# Sequential Changes to a Helical Minibinder of a YokE-like PH Domain-Containing Protein

The target was a YokE-like PH domain-containing protein from Spirochaetota.

Target sequence: MMVGIARGDKVAESRQGVREIKQRMQELYVYDLYGFRTETKALASVLYPYETINCFATGIHKGKRRMLVVTYYRIIIISTAFGSPADIVSINREKIQNPTYTKRFFTSSISFEADGTKYEFAMVSRRVLEMFIWALEQTLPIRN

Starting binder, a 63-residue minibinder: MTIEEAFENFKKKAKNASEEELVKAYAEFFKAANKLEGKVTLEKFDKYADLVDEVFDEVKYGR

The two are predicted to dock like this:
Amino acid sequence: MMVGIARGDKVAESRQGVREIKQRMQELYVYDLYGFRTETKALASVLYPYETINCFATGIHKGKRRMLVVTYYRIIIISTAFGSPADIVSINREKIQNPTYTKRFFTSSISFEADGTKYEFAMVSRRVLEMFIWALEQTLPIRN
Amino acid sequence: MTIEEAFENFKKKAKNASEEELVKAYAEFFKAANKLEGKVTLEKFDKYADLVDEVFDEVKYGR
């Protein structure tokens, strides 16, 4: 059993997210992320009950394999180190600037800026890139 | 090099790997796969990408 089953009242309330997150992955045709079990548990701990996920992606950022999650309100970047607590970064979508995308035959890269920080993700699945762009465009469009 | 050979190379490097070594091997797999343009379908690539993720998780959780 994973330690992530530590079930206080807080975990139980956010935990509706683990099963629902897996279901959401299937609804979004995301089949290659099931190996991100600890990242998925970490995601469940920070999602709000009403927070709709529009995209899942993975990529390499600063030497770690990370999961990217686009919701209606934010981008969540998650990695779990071997034997370490989850590293979770939450970026309000309104703060995202200058997104850039590149494609290789099977993979892609994604970069953007937020609050003076540059985020670069390599080796993102090319299939996921179109979904990521769509999800980013579907959220509160404060673009003008 | 075939996608199968690239996967076997990843598995060898992933065995007993540190996190840094594992992520490096992971990136090397995808770089090799990208060079197989026109030789491997997206469907077959996706299958091996999933297998790579499974191995990554086994190394990560098996510690």
């Amino acid at each position: 059993m994973m330690v992530g089953i530590a079930r206080g009242d807080k975990v139980a309330e956010s935990r509706q997210g683990v099963r629902e997150i897996k279901q959401r992955m299937q609804e979004l045709y995301v089949y290659d992320l099931y190996g991100f079990r600890t990242e998925t548990k970490a995601l469940a701990s920070v999602l709000y009950p009403y927070e709709t996920i529009n995209c899942f992606a993975t990529g390499i950022h600063k030497g770690k394999r990370r999961m990217l999650v686009v919701t209606y309100y934010r981008i969540i970047i998650i990695s779990t180190a071997f034997g370490s607590p989850a590293d979770i970064v939450s970026i309000n979508r309104e703060k995202i600037q200058n997104p850039t995308y590149t494609k290789r035959f099977f993979t892609s890269s994604i970069s953007f800026e937020a609050d003076g920080t540059k985020y670069e993700f390599a080796m993102v699945s090319r299939r996921v890139l179109e979904m990521f762009i769509w999800a980013l465009e579907q959220t509160l469009p404060i673009r003008n | 090099m075939t996608i199968e050979e690239a996967f076997e190379n990843f598995k060898k490097k992933a065995k007993n790997a540190s996190e840094e070594e594992l992520v490096k091997a992971y990136a090397e797999f995808f770089k090799a796969a990208n060079k197989l343009e026109g030789k491997v379908t997206l469907e077959k690539f996706d299958k091996y990408a999933d297998l790579v993720d499974e191995v990554f998780d086994e190394v990560k959780y098996g510690r």

Every structure and outcome below was computed by a structure prediction model, not measured, and real binding may differ.

## Ala33Asn

The first change was made to the starting design, which served as the first baseline. Ala33 lay on the binder's second helix, where its small side chain only grazed Phe106, a residue in a target loop. Asparagine is larger and polar.

Carrying Ala33Asn, the binder was predicted to form a far weaker interaction with the target than the baseline did. The starting design was therefore kept. The model did not settle on a reliable placement for the variant, so there were no new contacts to explain the drop. One possibility is that a bulkier, polar side chain was poorly accommodated here.

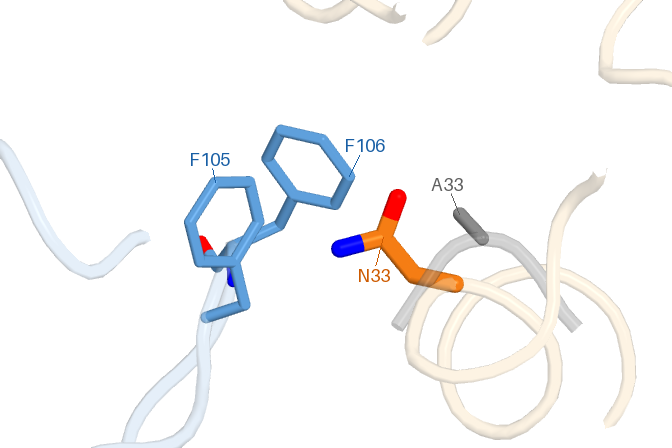
Close-up of Ala33Asn laid onto the earlier design's pose, with the old side chain in gray, the new one in orange, and target residues Phe105 and Phe106 in blue. These views use one predicted model apiece and draw its polar contacts as dashes; the description keeps to bonds found in a majority of the models.

## Ala27Glu/Lys60Phe

This step joined two changes. Ala27, on the second helix, had slight contact with the target's Ile60 and Met123. Lys60, near the end of the third helix, formed a salt bridge with the target's Glu39, hydrogen-bonded to Thr80 and lay against Phe82.

The Ala27Glu/Lys60Phe change seemed to hurt predicted binding, and the baseline stayed as it was. In the model, Glu27 rested on Ile60, while Phe60 touched Thr80 and Phe82 but lost the salt bridge. An uncharged phenylalanine cannot replace lysine's attraction to Glu39, which may have contributed, although the two changes were not separated.

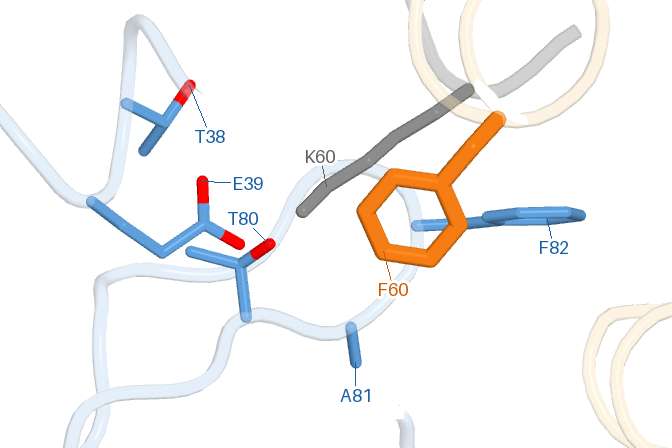
Close-up of Lys60Phe, with target residues Thr38, Glu39, Thr80, Ala81 and Phe82.

## Val40Ile

Val40 sat in the loop between the second and third helices, with its side chain against the target's Phe106. Isoleucine is also hydrophobic, but slightly larger.

Seemingly, the predicted affinity of the Val40Ile variant was higher than that of the baseline, and the change was carried forward. Ile40 kept the contact with Phe106. Elsewhere, the binder's Asp57 gained a hydrogen bond to the backbone of the target's Gly35. The likely reason for the gain is that the larger side chain offered more hydrophobic surface to Phe106.

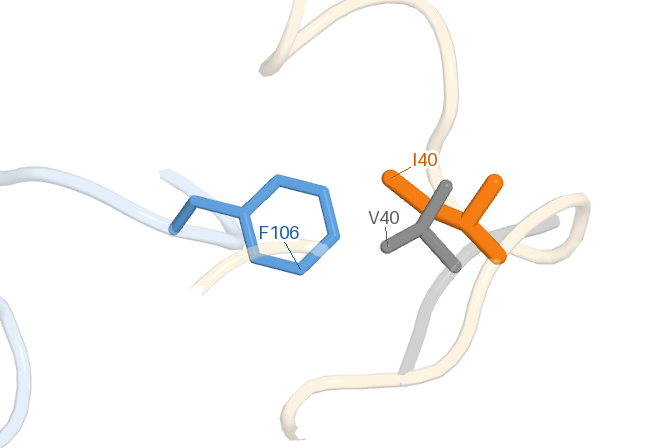
Close-up of Val40Ile, with target residue Phe106.

## Glu37Phe

Glu37 was in the same loop and lay against the target's Phe105. The change replaced its charged side chain with an aromatic one.

It seemed that the Glu37Phe variant would bind the target much less strongly than the baseline, so Glu37 was retained. The model gave no dependable arrangement for Phe37. An aromatic residue might have been expected to suit neighboring Phe105, and the available contacts do not explain why it did not.

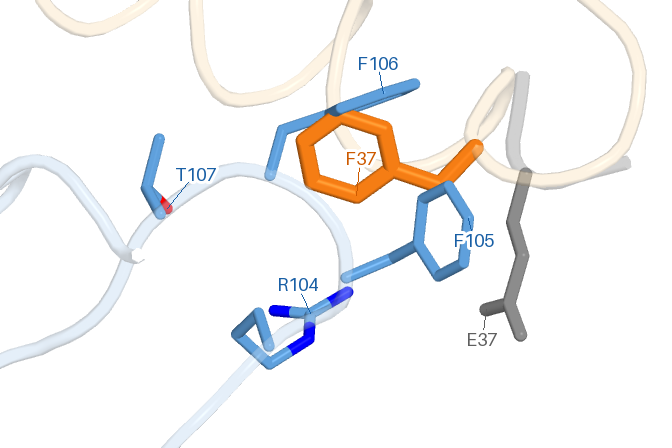
Close-up of Glu37Phe laid onto the earlier design's pose, with target residues Arg104, Phe105, Phe106 and Thr107.

## Asn34Asp/Thr41Ser

Asn34, on the second helix, lay against the target's Arg104 and hydrogen-bonded to Thr107 and to the backbone of Phe106 and Thr107. Thr41, in the following loop, made only marginal contact with Phe106. Both were changed together.

Once the Asn34Asp/Thr41Ser variant was adopted, the binder was predicted to hold the target more tightly, and it became the baseline. Asp34 kept the hydrogen bonds and the contact with Arg104, and also lay against Thr107. Ser41 had no lasting contact with the target. Aspartate's negative charge probably suited the positively charged Arg104, but the step did not isolate its effect from that of Ser41.

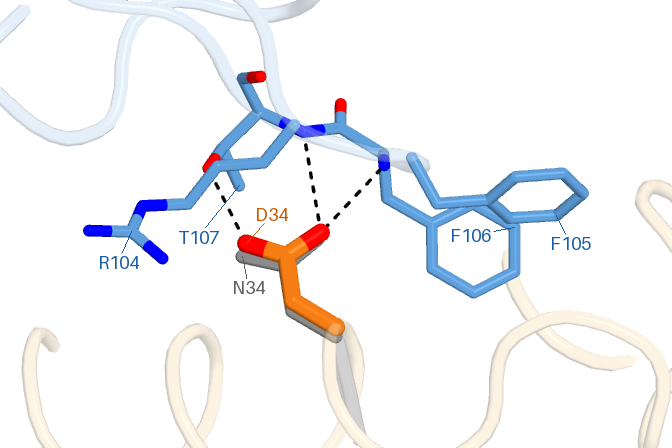
Close-up of Asn34Asp, with target residues Arg104, Phe105, Phe106 and Thr107.

## Ala33Ile

Position 33 was changed again, this time to a large hydrophobic residue. Ala33 still had only slight contact with the target's Phe106.

The entry for the Ala33Ile variant would read "impaired binder", again as a prediction, and Ala33 was kept. Ile33 touched Phe106 no more firmly than alanine had. Small shifts occurred elsewhere, with the binder's Glu19 and Asp57 gaining contacts and Val23 losing one. These mixed changes do not account for the result, though limited room for a larger side chain remains possible.

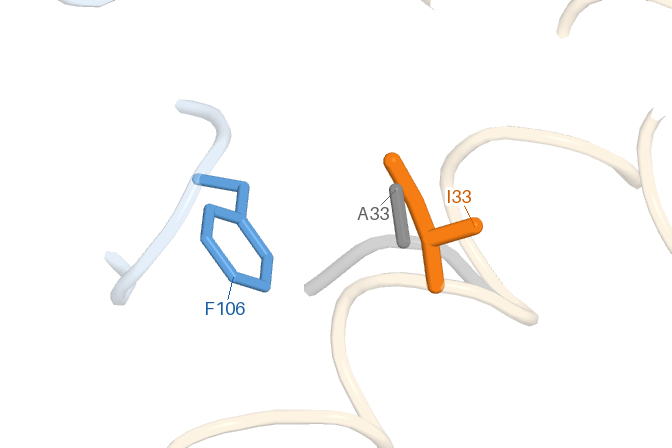
Close-up of Ala33Ile, with target residue Phe106.

## Tyr61Asp

Tyr61, near the end of the third helix, lay against the target's Gly35, Arg37 and Thr38. It also hydrogen-bonded to Thr38 and to the backbone of Arg37 and Thr38. Aspartate is smaller, charged and not aromatic.

Carrying Tyr61Asp, the binder was predicted to form a weaker interaction with the target than the baseline did, and the change was dropped. Asp61 made no lasting contact with the target. The shorter side chain probably could not replace tyrosine's combination of broad aromatic surface and hydrogen bonding.

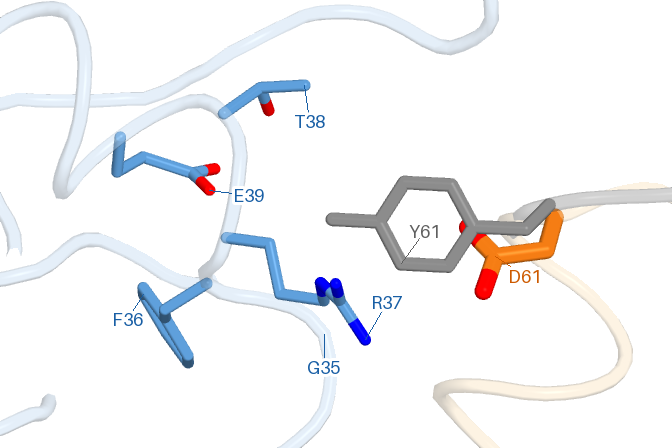
Close-up of Tyr61Asp, with target residues Gly35, Phe36, Arg37, Thr38 and Glu39.

## Phe30Leu/Ala33Pro/Leu42Gln

Three changes were made together. Phe30, on the second helix, lay against the target's Thr107 and Met123. Ala33, one turn further on, grazed Phe106, and Leu42, at the start of the third helix, packed against that same phenylalanine.

The Phe30Leu/Ala33Pro/Leu42Gln change seemed to hurt predicted binding severely, and none of it was carried forward. No trustworthy placement emerged for the variant. Proline tends to disrupt helices, so Ala33Pro may have contributed, but the step could not divide the loss among the three changes.

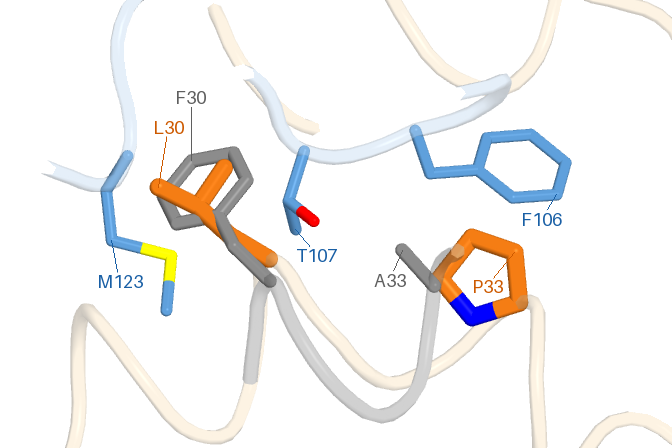
Close-up of Phe30Leu and Ala33Pro, with target residues Phe106, Thr107 and Met123.

## Lys60His

Lys60 was changed again, now to histidine. In the baseline it formed a salt bridge with the target's Glu39, hydrogen-bonded to Thr80 and to the backbone of Gly35, and lay against Phe82.

Seemingly, the predicted affinity of the Lys60His variant was about the same as that of the baseline, which was left unchanged. His60 kept only a hydrogen bond to the backbone of Thr80. The binder's Tyr61 meanwhile exchanged its contacts with Thr38 for contact and a hydrogen bond with Glu39, which may have offset the loss of the salt bridge.

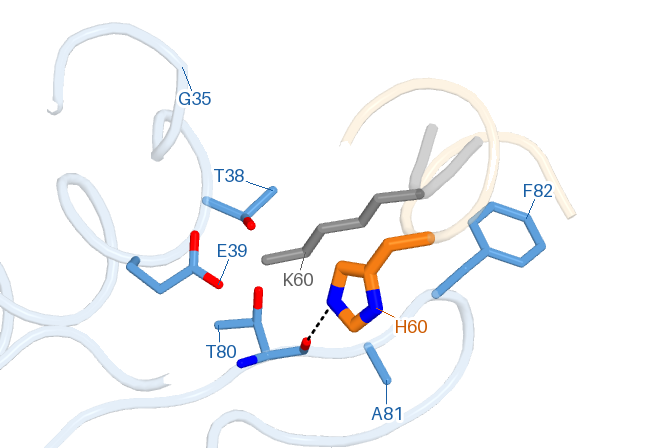
Close-up of Lys60His, with target residues Gly35, Thr38, Glu39, Thr80, Ala81 and Phe82.

## Lys31Ser

Lys31, on the second helix, lay against the target's Met123. Serine is much shorter and uncharged.

It seemed that the Lys31Ser variant would bind the target about as strongly as the baseline, and Lys31 was kept for the time being. Ser31 had only faint contact with Met123. The lysine's contact was therefore probably of little consequence, as neither its charge nor its length was matched by an opposite charge on the target.

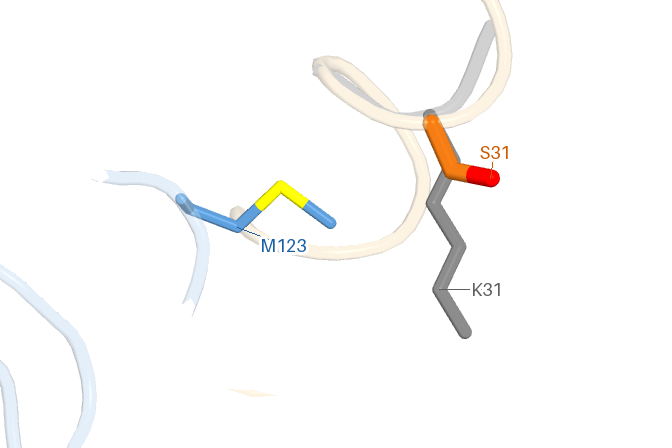
Close-up of Lys31Ser, with target residue Met123.

## Phe56Tyr

Phe56, on the third helix, lay against the target's Arg65, a residue in a strand. Tyrosine keeps the aromatic ring and adds a hydroxyl group.

Once the Phe56Tyr variant was adopted, the binder was predicted to hold the target more tightly, and the change was carried forward. Tyr56 kept its contact with Arg65. Nearby, the binder's Tyr26 gained a hydrogen bond to Arg65, while Val23 and Phe30 each lost a contact. The added polarity may have suited the surroundings of a charged arginine without giving up the aromatic contact.

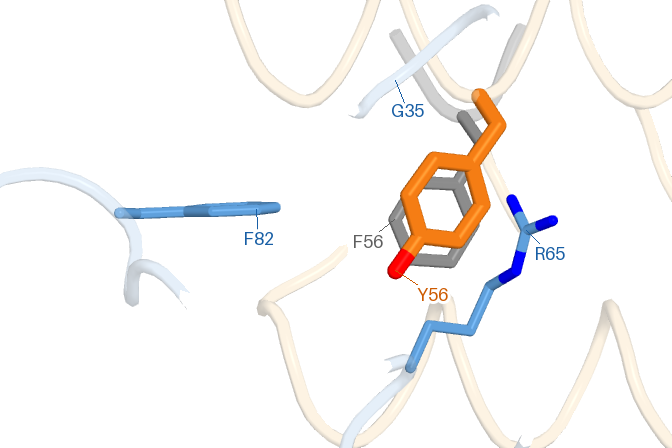
Close-up of Phe56Tyr, with target residues Gly35, Arg65 and Phe82.

## Leu42Met/Asp57Ser

Both changes fell on the third helix. Leu42 lay against the target's Phe106 and Arg127. Asp57 contacted Tyr34 and Gly35, hydrogen-bonded to the backbone of Gly35 and formed a salt bridge with Arg37.

The entry for the Leu42Met/Asp57Ser variant would read "equivalent binder" by prediction, and the baseline was retained. Met42 still lay against Phe106, and Ser57 against Tyr34, but the polar interactions of Asp57 were gone. Methionine is also hydrophobic, which fits its tolerance beside Phe106. Why losing the salt bridge cost so little is not clear from the contacts.

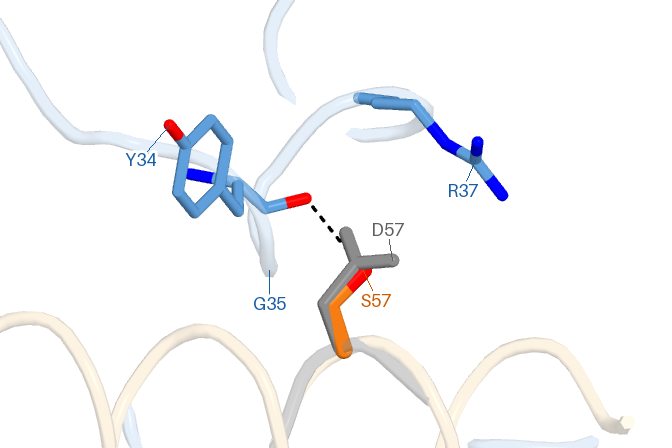
Close-up of Asp57Ser, with target residues Tyr34, Gly35 and Arg37.

## Asp53Asn

Asp53, on the third helix, touched the target's Tyr34 and formed a salt bridge with Arg65. Asparagine is similar in size but uncharged.

Carrying Asp53Asn, the binder was predicted to form an interaction that matched that of the baseline, which again stayed as it was. Asn53 kept its contact with Tyr34 but lost the salt bridge. The charge at this position thus appeared to matter little, perhaps because the similar size preserved the contact with Tyr34.

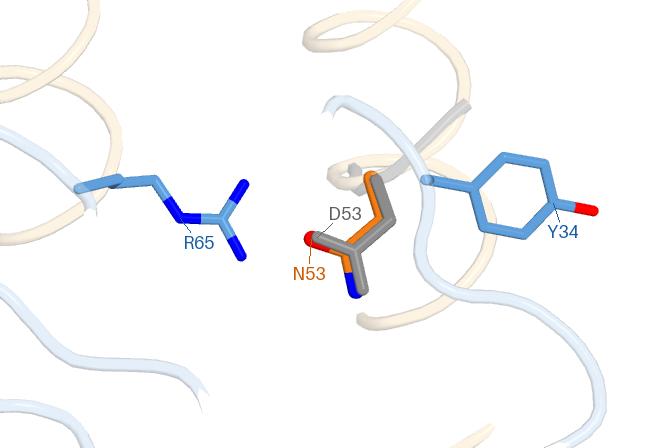
Close-up of Asp53Asn, with target residues Tyr34 and Arg65.

## Ser18Ala/Ala27Met/Asp34Ile

Ser18, in the loop before the second helix, grazed the target's Phe82, and Ala27 made slight contact with Ile60 and Met123. Asp34 lay against Arg104 and Thr107 and hydrogen-bonded to Thr107 and to the backbone of Phe106 and Thr107.

The Ser18Ala/Ala27Met/Asp34Ile change seemed to hurt predicted binding, and the baseline was kept. Met27 gained firmer contact with Ile60 and Met123, but Ile34 lost the hydrogen bonds and had only faint contact with Phe106 and Thr107. An isoleucine side chain cannot form hydrogen bonds, which is a likely contributor, though the changes were not tested apart.

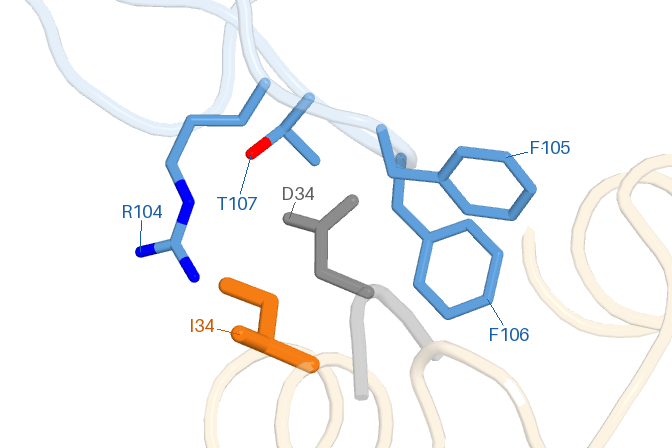
Close-up of Asp34Ile, with target residues Arg104, Phe105, Phe106 and Thr107.

## Tyr26Phe/Lys31Ser/Asp53Asn

This step combined two changes already seen with a new one. Tyr26, on the second helix, lay against the target's Ile60 and Arg65 and hydrogen-bonded to Arg65. Lys31 grazed Met123, and Asp53 touched Tyr34 and formed a salt bridge with Arg65.

Seemingly, the predicted affinity of the Tyr26Phe/Lys31Ser/Asp53Asn variant was higher than that of the baseline, and all three changes were carried forward. Phe26 kept its contact with Arg65 but lost the hydrogen bond, while Asn53 now hydrogen-bonded to Arg65. That new bond may have compensated for the lost one. Lys31Ser and Asp53Asn had each appeared neutral alone, but Tyr26Phe was never tested by itself, so the gain could belong to it or to the combination.

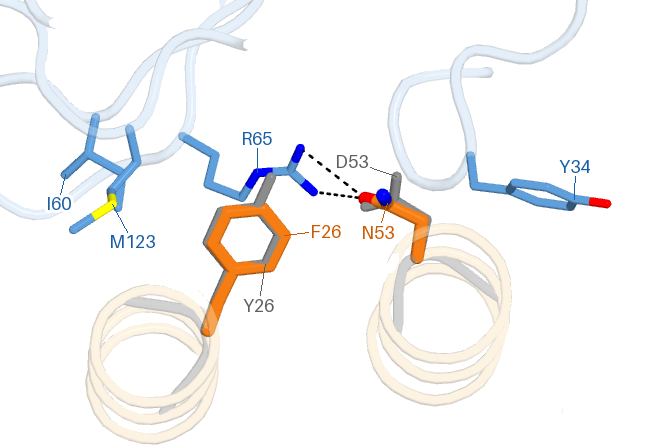
Close-up of Tyr26Phe and Asp53Asn, with target residues Tyr34, Ile60, Arg65 and Met123.

## Leu22Val/Tyr56Asp

Leu22, on the second helix, lay against the target's Phe82. Tyr56, on the third, lay against Gly35 and Arg65.

It seemed that the Leu22Val/Tyr56Asp variant would bind the target less strongly than the baseline, and neither change was kept. Val22 lost its contact with Phe82, and Asp56 formed a salt bridge with Arg65 in place of tyrosine's broader contact. The binder's Glu19 and Lys60 also came away from Phe82. The new salt bridge probably did not make up for the lost hydrophobic and aromatic surface, but the two changes cannot be judged separately.

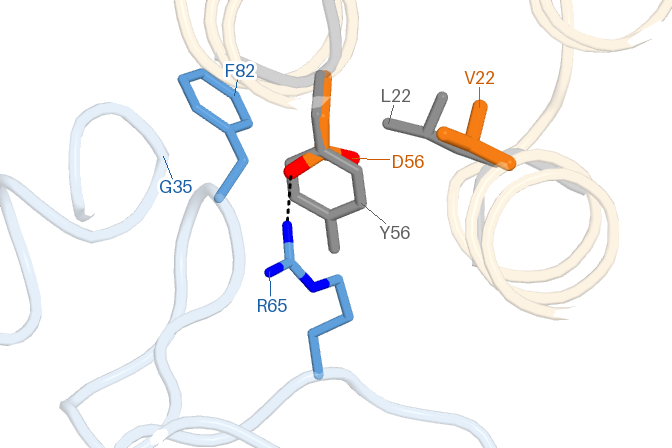
Close-up of Leu22Val and Tyr56Asp, with target residues Gly35, Arg65 and Phe82.

## The Resulting Design

The best design overall was the one reached with Tyr26Phe/Lys31Ser/Asp53Asn. It also carried Val40Ile, Asn34Asp/Thr41Ser and Phe56Tyr, and was predicted to bind far better than the starting design.

Final binder sequence: MTIEEAFENFKKKAKNASEEELVKAFAEFFSAADKLEGKISLEKFDKYADLVNEVYDEVKYGR

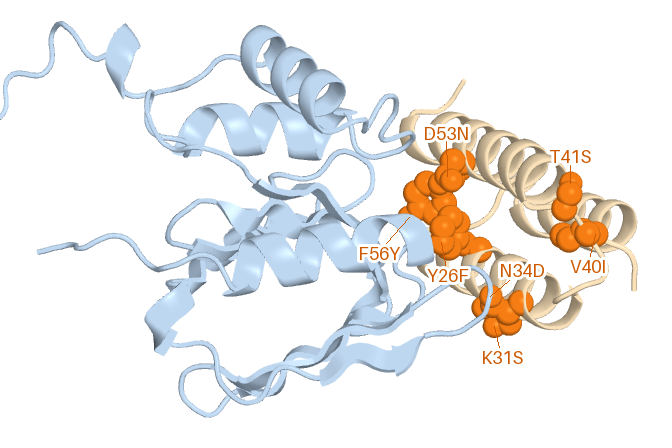
The whole final complex, with the target in pale blue, the binder in pale orange, and the side chains that differ from the starting design as orange spheres.

## What This Target Wants from a Binder

The predictions favored a hydrophobic patch around the target's Phe106. Isoleucine at position 40 improved on valine, and leucine at position 42 could apparently give way to methionine. Phe45 also lay against Phe106, but it was never varied. Beside this patch, position 34 favored a side chain able to hydrogen-bond near Arg104 and Thr107. Aspartate served well there, while isoleucine appeared in a weaker combination.

Around Gly35 to Thr38, tyrosine at position 61 was best kept, since aspartate lost its contacts. Tyrosine was also favored at position 56, next to Arg65. Leucine at position 22 is a sensible choice against Phe82, although its replacement was tested only alongside another change.

Charge alone was a poor guide. Lysine or histidine served equally at position 60, and aspartate or asparagine at position 53, so individual salt bridges seemed replaceable. Position 31 tolerated serine.

The clearest cautions concerned positions 33 and 37. Alanine was favored at 33, where asparagine and isoleucine each weakened predicted binding and proline appeared in a failed combination. Glutamate was favored over phenylalanine at 37, for reasons the contacts did not reveal.